# Side chain by side chain: a minibinder against a glutaredoxin

The target was a glutaredoxin family protein from Bacillota, or possibly one domain of it. The site spanned several loops, one carrying a cysteine, and parts of the neighboring helices.

Target sequence: MVQLKKVVVYSADYCGFCTKTKEWLTKQKVPFTVLDVTKPEIQDEFIKYNVQGIPLTLITDEKTGQTEQVIGYNLEKLAAALF

Starting minibinder, 94 residues long: HIDRAEARRDGDDVVVSLRAGKDRWRAVVPAPDLKSVEVEFKKDGVLVTIREKGRTIYAFFSADGDRVRAIEMVKPKDNKGFVLIVRPFEAEKQ

Co-folded model of the target and the binder:
Amino acid sequence: MVQLKKVVVYSADYCGFCTKTKEWLTKQKVPFTVLDVTKPEIQDEFIKYNVQGIPLTLITDEKTGQTEQVIGYNLEKLAAALF
Amino acid sequence: HIDRAEARRDGDDVVVSLRAGKDRWRAVVPAPDLKSVEVEFKKDGVLVTIREKGRTIYAFFSADGDRVRAIEMVKPKDNKGFVLIVRPFEAEKQ
């Protein structure tokens, strides 16, 4: 069965809330990709979203192509977007 | 490749001086309530940690071709929304 949600987390190693977000996703057994904002090419991508900071979690419904943005460590929004 | 880095207080600012080969670079980070500054070489760059009363600034510097790029990541005093604020900037070549 094809995965219906694609999850990407913009993150940095020094970000405690990024760590908490990734830990929660792991506990929920949700697969995700980490993009490190300290890398130049990732910085250029991250800036285009024009959000205040990290973690930035992008959840894309692969069936509809709709992407939900969860800014910061916000389990209520993460759960609502995922489940 | 950044091979030397130092940070010093200059009035209300932290001045970061960097060397990449023969080239020298400088960045200024406002920090009027400075408590400490720390420079740490990482695999892909230099992390400058600036601690102020109530907030922490992580300035990460990396070589990108013939320029030095920086990203400032700020942990705000009022941590509503549970984010690390991210601001890009560039170091100035000397």
């Amino acid at each position: 069965m094809v995965q219906l949600k694609k999850v990407v987390v913009y993150s940095a190693d020094y970000c405690g809330f990024c760590t908490k977000t990734k830990e929660w996703l792991t506990k929920q057994k949700v697969p995700f990709t980490v993009l490190d904002v300290t890398k130049p090419e990732i910085q250029d991508e991250f800036i285009k979203y024009n959000v205040q900071g990290i973690p930035l979690t992008l959840i894309t419904d692969e069936k509809t192509g709709q992407t939900e943005q969860v800014i910061g460590y916000n389990l209520e929004k993460l759960a609502a977007a995922l489940f | 490749h950044i091979d030397r880095a130092e940070a010093r207080r200059d009035g209300d600012d932290v001045v970061v001086s960097l060397r990449a080969g023969k080239d020298r670079w400088r960045a200024v980070v406002p920090a009027p309530d400075l408590k400490s500054v720390e420079v740490e070489f990482k695999k892909d760059g230099v992390l400058v940690t600036i601690r102020e009363k109530g907030r922490t600034i992580y300035a990460f510097f990396s070589a990108d071709g013939d320029r030095v790029r920086a990203i400032e990541m700020v942990k705000p005093k009022d941590n509503k929304g549970f984010v690390l604020i991210v601001r890009p900037f560039e170091a100035e070549k000397q």

Every structure here was computed, and every statement about binding rests on a prediction rather than a measurement. Each trial modified the best design so far, called the template, and was compared with it. All substitutions were in the binder.

## Trial 1: Positions 82 and 85

Changing phenylalanine 82 to glycine and isoleucine 85 to valine ranked far higher. Loop position 82 gave up its packing against target Phe17 and Tyr73 but kept its backbone hydrogen bond to Tyr73. Strand position 85 only grazed target Gln52 and Gly53, before and after. The trial could not separate the two substitutions, and both entered the template.

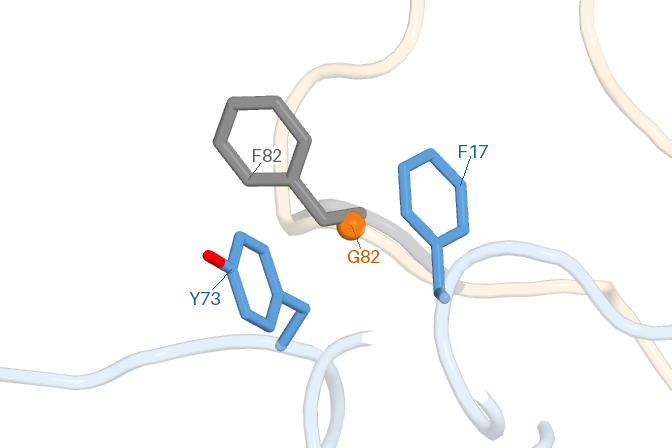
Phenylalanine 82 to glycine, with the old side chain in gray, the new residue in orange, and target Phe17 and Tyr73 in blue. Dashes in these pictures mark polar contacts in a single prediction; the description keeps to bonds found in a majority of the models.

## Trial 2: Positions 47 and 73

Leucine 47 to valine with methionine 73 to tryptophan was predicted to be very harmful. Both original strand residues had rested against target Tyr14, and the variant could not be placed reliably on the target. Tryptophan may have crowded the tyrosine, or the shorter valine may have withdrawn support.

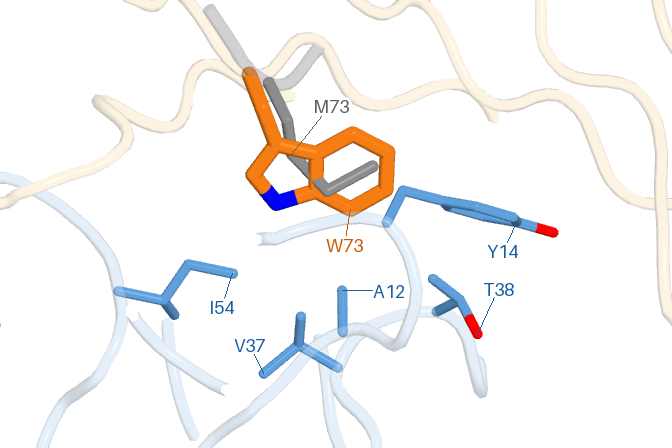
Methionine 73 to tryptophan, with target Tyr14, Val37 and Thr38.

## Trial 3: Position 71

On its own, isoleucine 71 to asparagine ranked far lower. From its strand, the isoleucine had packed against target Val37, Thr38 and Gln43. Asparagine kept the Gln43 contact and formed hydrogen bonds to that residue and the Val37 backbone. These probably did not repay the cost of burying a polar amide in place of a hydrocarbon.

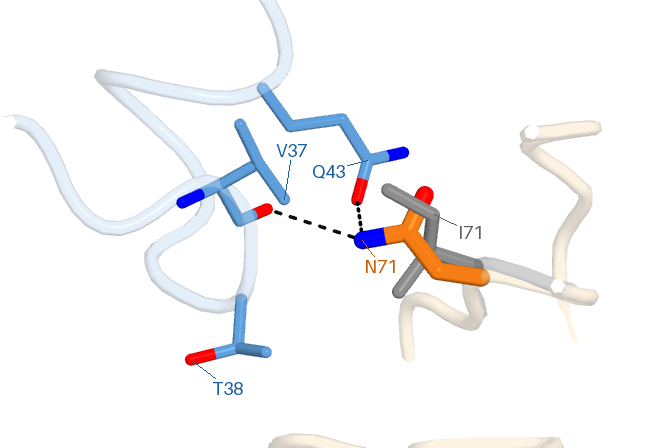
Isoleucine 71 to asparagine, with target Val37, Thr38 and Gln43.

## Trial 4: Positions 64 and 73

Aspartate 64 to tryptophan plus methionine 73 to valine was computed to be strongly unfavorable. Both strand positions kept their partners, target Pro40 and Tyr14 respectively, while Trp64 also reached target Asp44 and Val73 reached target Ile54. Binder Leu84 lost its own contact with Ile54, but the contacts did not clearly explain so large a drop.

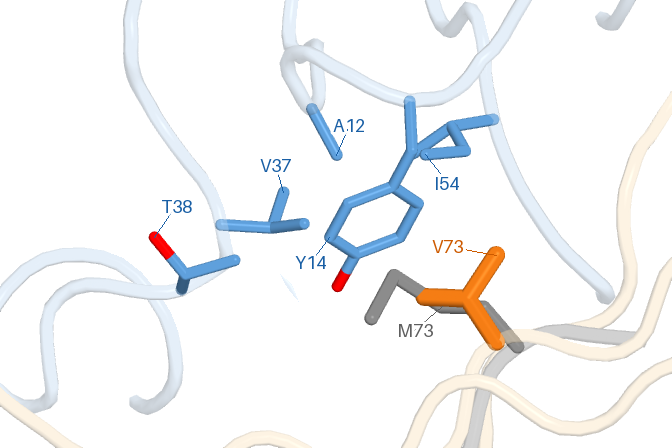
Methionine 73 to valine, with target Tyr14 and Ile54.

## Trial 5: Positions 83 and 85

The design ranked worse after changing valine 83 to glutamate and valine 85 to isoleucine. Loop residue Val83 had sat against target Gln52, Gly53 and Ile71, whereas glutamate only skimmed the surface. Position 85 stayed peripheral. A charged group may have been a poor replacement for compact, nonpolar packing.

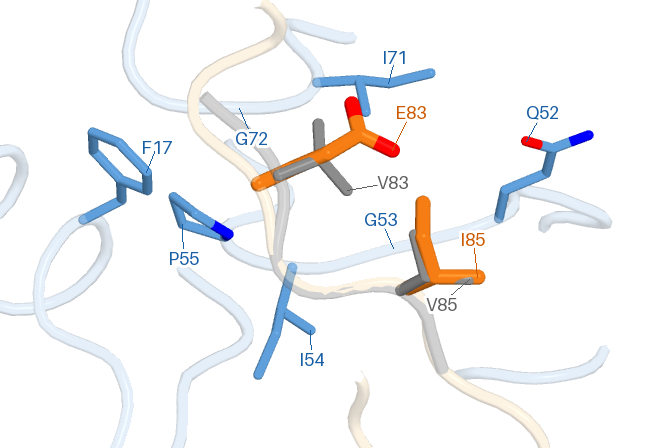
Valine 83 to glutamate and valine 85 to isoleucine, with target Gln52, Gly53 and Ile71.

## Trial 6: Positions 71 and 79

Isoleucine 71 to asparagine, now paired with asparagine 79 to tryptophan, was predicted to weaken binding greatly. In the template, loop residue Asn79 had touched target Phe17. The variant gave no trustworthy arrangement of the complex. Since Asn71 alone had already been very unfavorable, the tryptophan's share remained unknown.

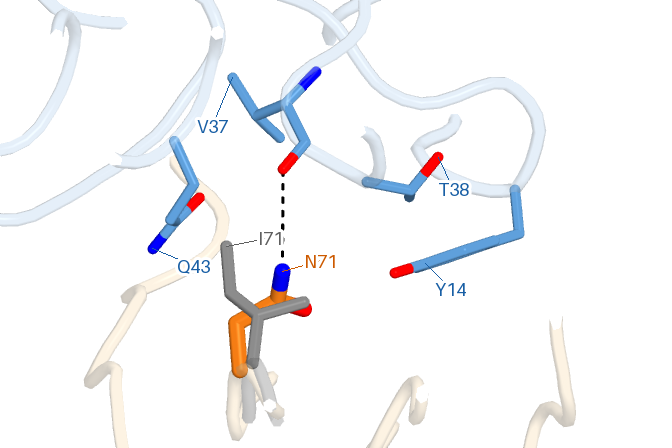
Isoleucine 71 to asparagine, with target Tyr14, Val37, Thr38 and Gln43.

## Trial 7: Positions 85 and 88

Valine 85 to isoleucine with proline 88 to phenylalanine was predicted to strengthen binding. Ile85 settled against target Gln52. Farther along the strand, proline had reached only target Ile47, whereas phenylalanine spread across Gln43, Phe46 and Ile47. Covering more of this largely nonpolar helix face plausibly helped, though neither substitution was tested alone. Both were carried forward.

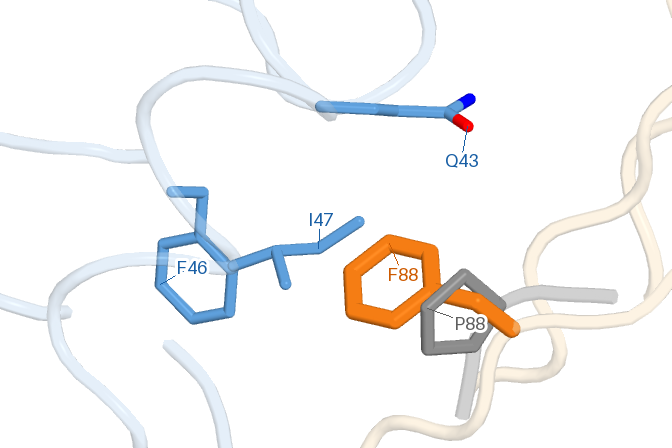
Proline 88 to phenylalanine, with target Gln43, Phe46 and Ile47.

## Trial 8: Position 47

Switching leucine 47 to lysine ranked lower. Either side chain lay against target Tyr14, so the contact itself survived. Lysine's flexible, charged chain may simply have made a poorer partner for the aromatic ring than leucine's branched hydrocarbon.

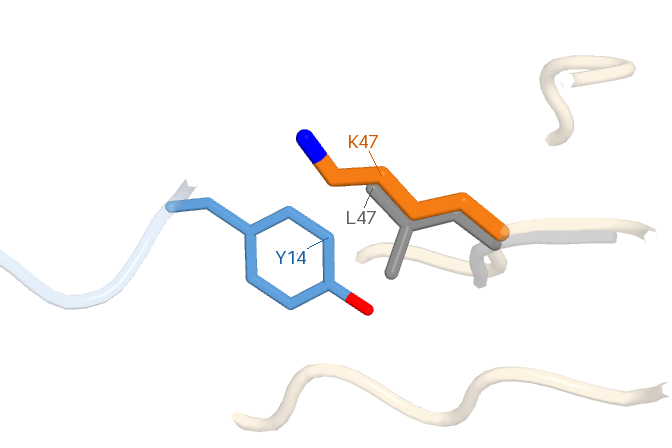
Leucine 47 to lysine, beside target Tyr14.

## Trial 9: Position 85

Isoleucine 85 to phenylalanine was predicted to be harmless, leaving the rank about the same. The ring met target Gln52 as isoleucine had and found no new partner, suggesting room for extra bulk but little use for it. The template kept Ile85.

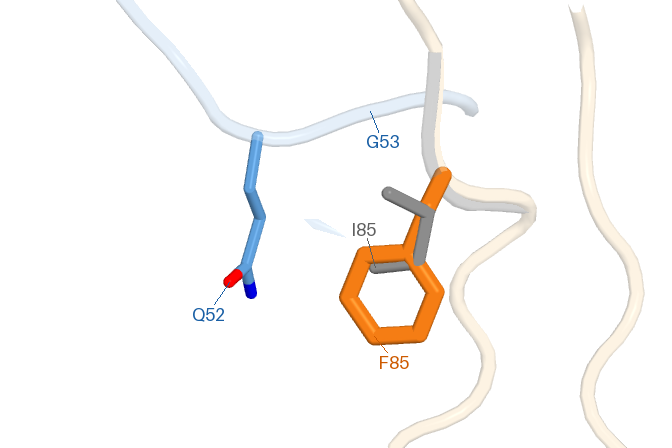
Isoleucine 85 to phenylalanine, with target Gln52 and Gly53.

## Trial 10: Position 82

Returning glycine 82 to phenylalanine was computed to be unfavorable. The ring regained target Phe17 and Tyr73, and the backbone hydrogen bond to Tyr73 persisted. This isolated a preference for glycine that the contacts did not explain. Its backbone freedom may have let the loop sit with less strain.

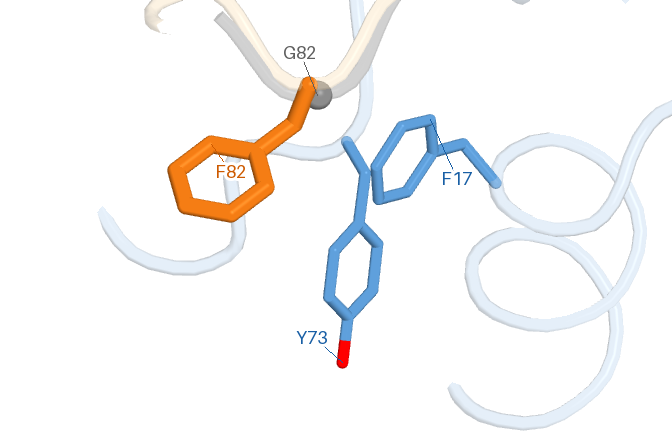
Glycine 82 to phenylalanine, with target Phe17 and Tyr73.

## Trial 11: Positions 83 and 88

Together, valine 83 to leucine and phenylalanine 88 to methionine ranked far worse. The modelled segment slipped by one residue: Leu83 took over Leu84's backbone hydrogen bond to target Ile54, and binder Gly81 replaced Gly82 opposite target Tyr73. Met88 also lacked phenylalanine's contact with target Phe46. Either the shift or the reduced helix coverage could have been costly.

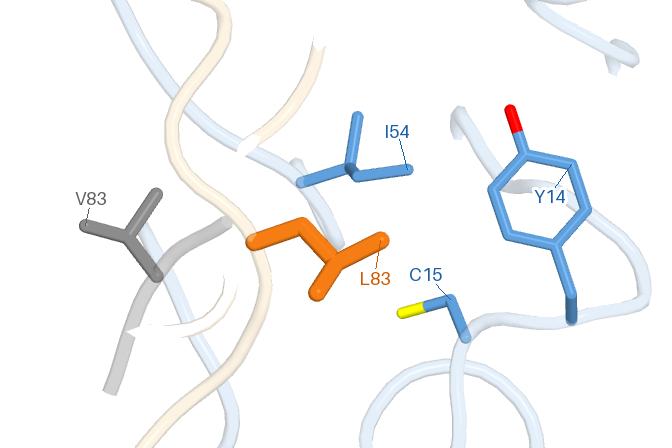
Valine 83 to leucine, with the old binder laid onto the new pose beside target Tyr14, Cys15 and Ile54.

## Trial 12: Positions 73 and 84

Methionine 73 to valine combined with leucine 84 to threonine was predicted to be harmful. Val73 scarcely reached target Tyr14, where methionine had packed. In the loop, Thr84 preserved leucine's contacts with target Cys15 and Ile54, including the backbone hydrogen bond. Both replacements were smaller and may have left a looser fit.

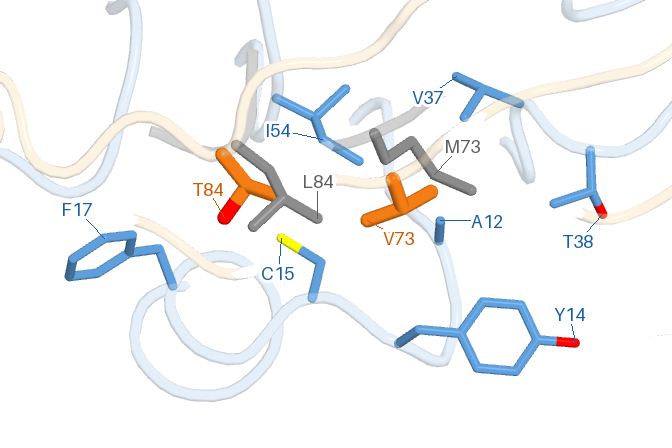
Leucine 84 to threonine and methionine 73 to valine, with target Tyr14, Cys15 and Ile54.

## Trial 13: Positions 60 and 86

With phenylalanine 60 to alanine and valine 86 to serine, the design ranked much lower. Strand position 60 still touched target Thr38. Val86 had nestled against target Phe46, Gly53 and Ile54 while its backbone bonded to Gln52, but serine held no stable contact. The binder shifted, and its Gly82 lost the bond to target Tyr73, perhaps because a hydrophobic anchor had gone.

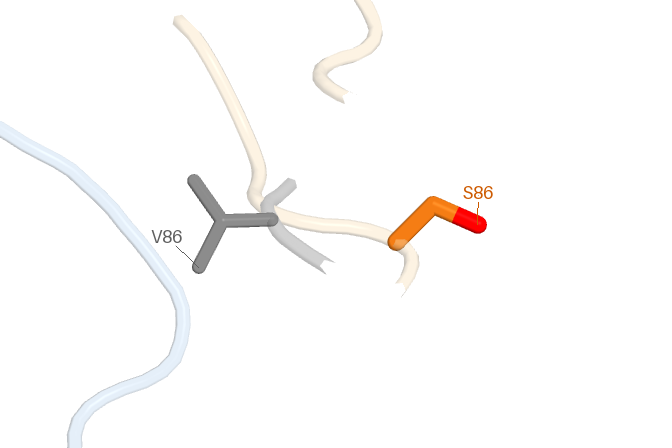
Valine 86 to serine, with the old binder laid onto the new pose and no target residue near enough to draw.

## Trial 14: Positions 84 and 86

Leucine 84 to phenylalanine alongside valine 86 to phenylalanine was computed to be highly unfavorable. Both original residues had combined side-chain packing with backbone hydrogen bonds to the target. The variant's placement was too uncertain to interpret, though rings may be hard to accommodate where backbones approach so closely.

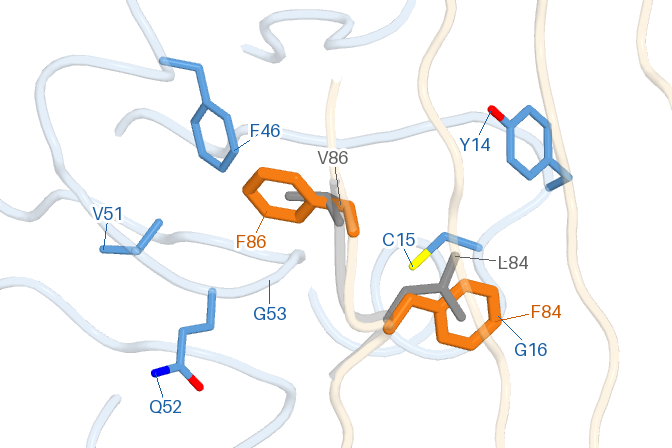
Valine 86 and leucine 84 each changed to phenylalanine, with target Tyr14, Cys15, Phe46 and Gln52.

## Trial 15: Positions 84 and 88

Leucine 84 to alanine with phenylalanine 88 to histidine was predicted to weaken binding sharply. Ala84 retained the backbone bond to target Ile54 but lost leucine's packing on Cys15 and Ile54. His88 met the same helix residues as phenylalanine, with a more polar ring. Both changes probably reduced hydrophobic burial.

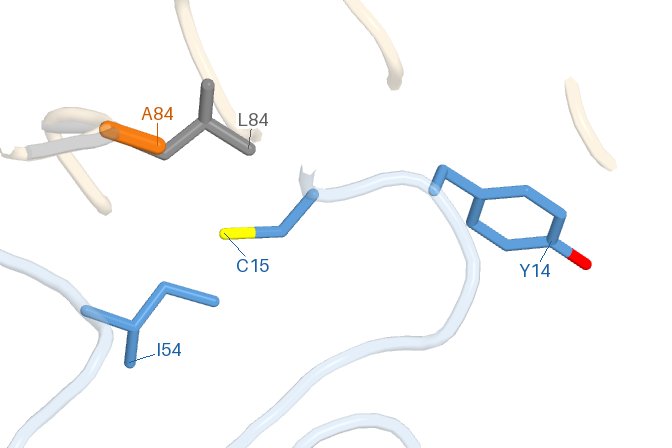
Leucine 84 to alanine, with target Tyr14, Cys15 and Ile54.

## Trial 16: Positions 60 and 84

Changing phenylalanine 60 to leucine and leucine 84 to isoleucine ranked worse. Leu60 stayed against target Thr38. Ile84 kept its backbone bond and its contact with target Cys15, but its side chain traded target Ile54 for Phe17. As both positions remained nonpolar, shape or size seemed to matter at one or both.

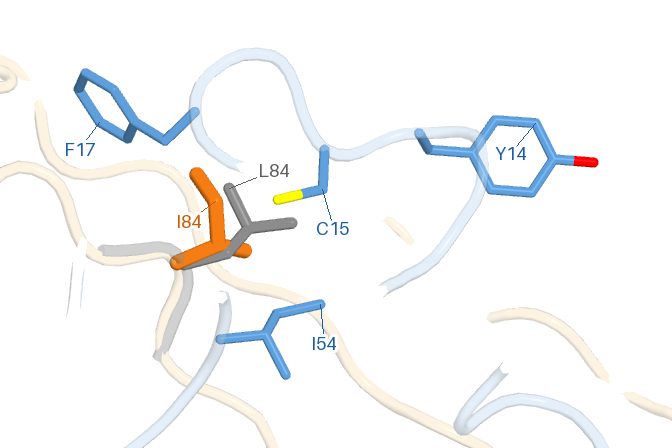
Leucine 84 to isoleucine, with target Cys15, Phe17 and Ile54.

## Trial 17: Positions 84 and 88

The pairing of leucine 84 to glutamate and phenylalanine 88 to serine ranked far lower. Glu84 added hydrogen bonds to the backbone of target Gly16 and Phe17 but no longer packed against Ile54. Ser88 merely brushed target Ile47, leaving the helix face largely uncovered. The new polar contacts apparently could not offset the lost packing.

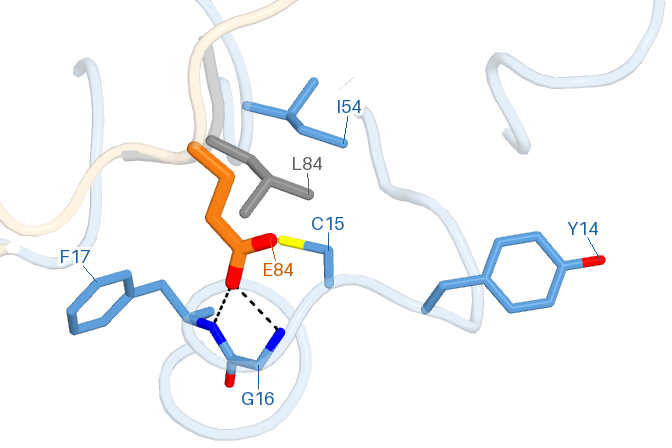
Leucine 84 to glutamate, with target Cys15, Gly16, Phe17 and Ile54.

## Trial 18: Position 73

Methionine 73 to serine was predicted to be helpful. Serine maintained the contact with target Tyr14 and added a hydrogen bond to it, while binder Leu84 moved its packing from target Ile54 to Tyr14. A small hydroxyl-bearing side chain may have satisfied the tyrosine's polar side without crowding it. Ser73 joined the template.

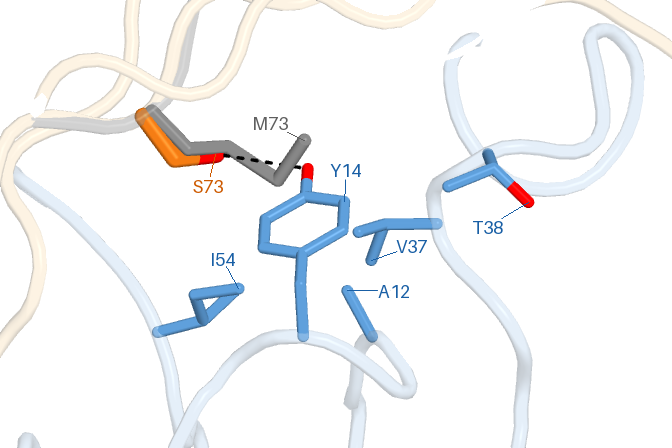
Methionine 73 to serine, with target Tyr14, Val37 and Ile54.

## Trial 19: Positions 69 and 85

Arginine 69 to asparagine plus isoleucine 85 to tyrosine ranked about level with the template. Strand residue Arg69 had leaned on target Pro40 and formed a salt bridge with target Asp44, whereas asparagine hardly reached Pro40. Tyr85 kept the contact with target Gln52. The salt bridge seemed dispensable, unless the tyrosine masked its loss. Neither substitution was kept.

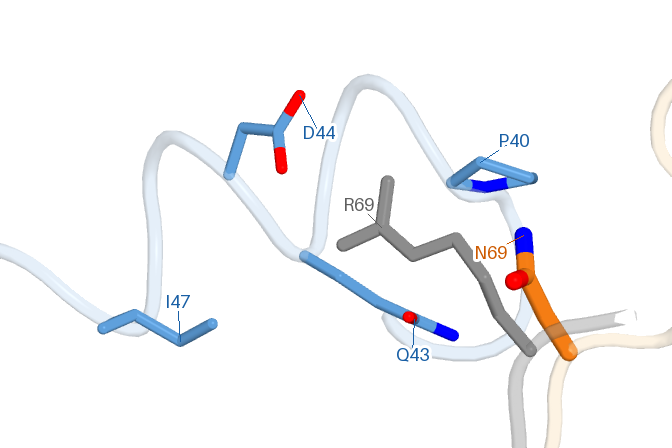
Arginine 69 to asparagine, with target Pro40 and Asp44.

## What the predictions favored

The best design came from trial 18 and ranked far higher than the start. It carried phenylalanine 82 to glycine, proline 88 to phenylalanine and methionine 73 to serine, with position 85 back at its original isoleucine.

Final sequence: HIDRAEARRDGDDVVVSLRAGKDRWRAVVPAPDLKSVEVEFKKDGVLVTIREKGRTIYAFFSADGDRVRAIESVKPKDNKGGVLIVRFFEAEKQ

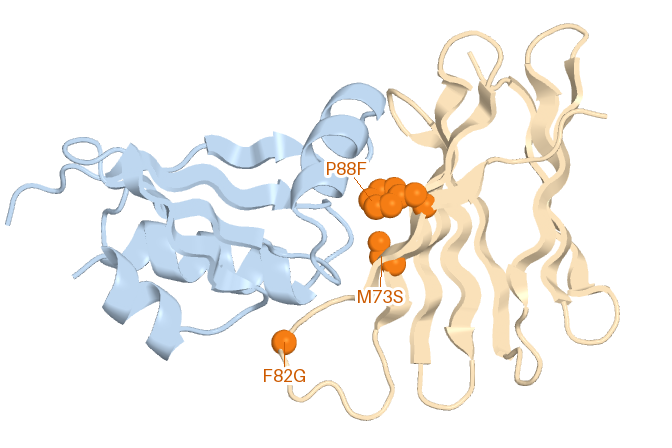
The final complex, with the target in pale blue, the binder in pale orange, and side chains that differ from the start as orange spheres.

Its confidently modelled interface centered on binder positions 82 to 88, where Gly82, Leu84 and Val86 made backbone hydrogen bonds to target Tyr73, Ile54 and Gln52, respectively. The predictions favored glycine at 82, valines at 83 and 86, leucine at 84 beside target Cys15, and phenylalanine at 88 across the target helix. Except for glycine, these preferences came from paired substitutions and were less certain individually.

Elsewhere, they favored nonpolar binder Ile71 against target Val37 and Thr38, and binder Leu47 with a small hydrogen-bonding Ser73 around target Tyr14. Position 85 tolerated aromatic rings, and Arg69 appeared replaceable. They argued against polar or charged residues at binder positions 47, 71, 83, 84, 86 and 88, and against added bulk along the backbone-bonded segment at 82, 84 and 86. Extra contacts alone were a poor guide: the favored designs kept the backbone pairing in register and surrounded it with well-fitting, mostly nonpolar side chains.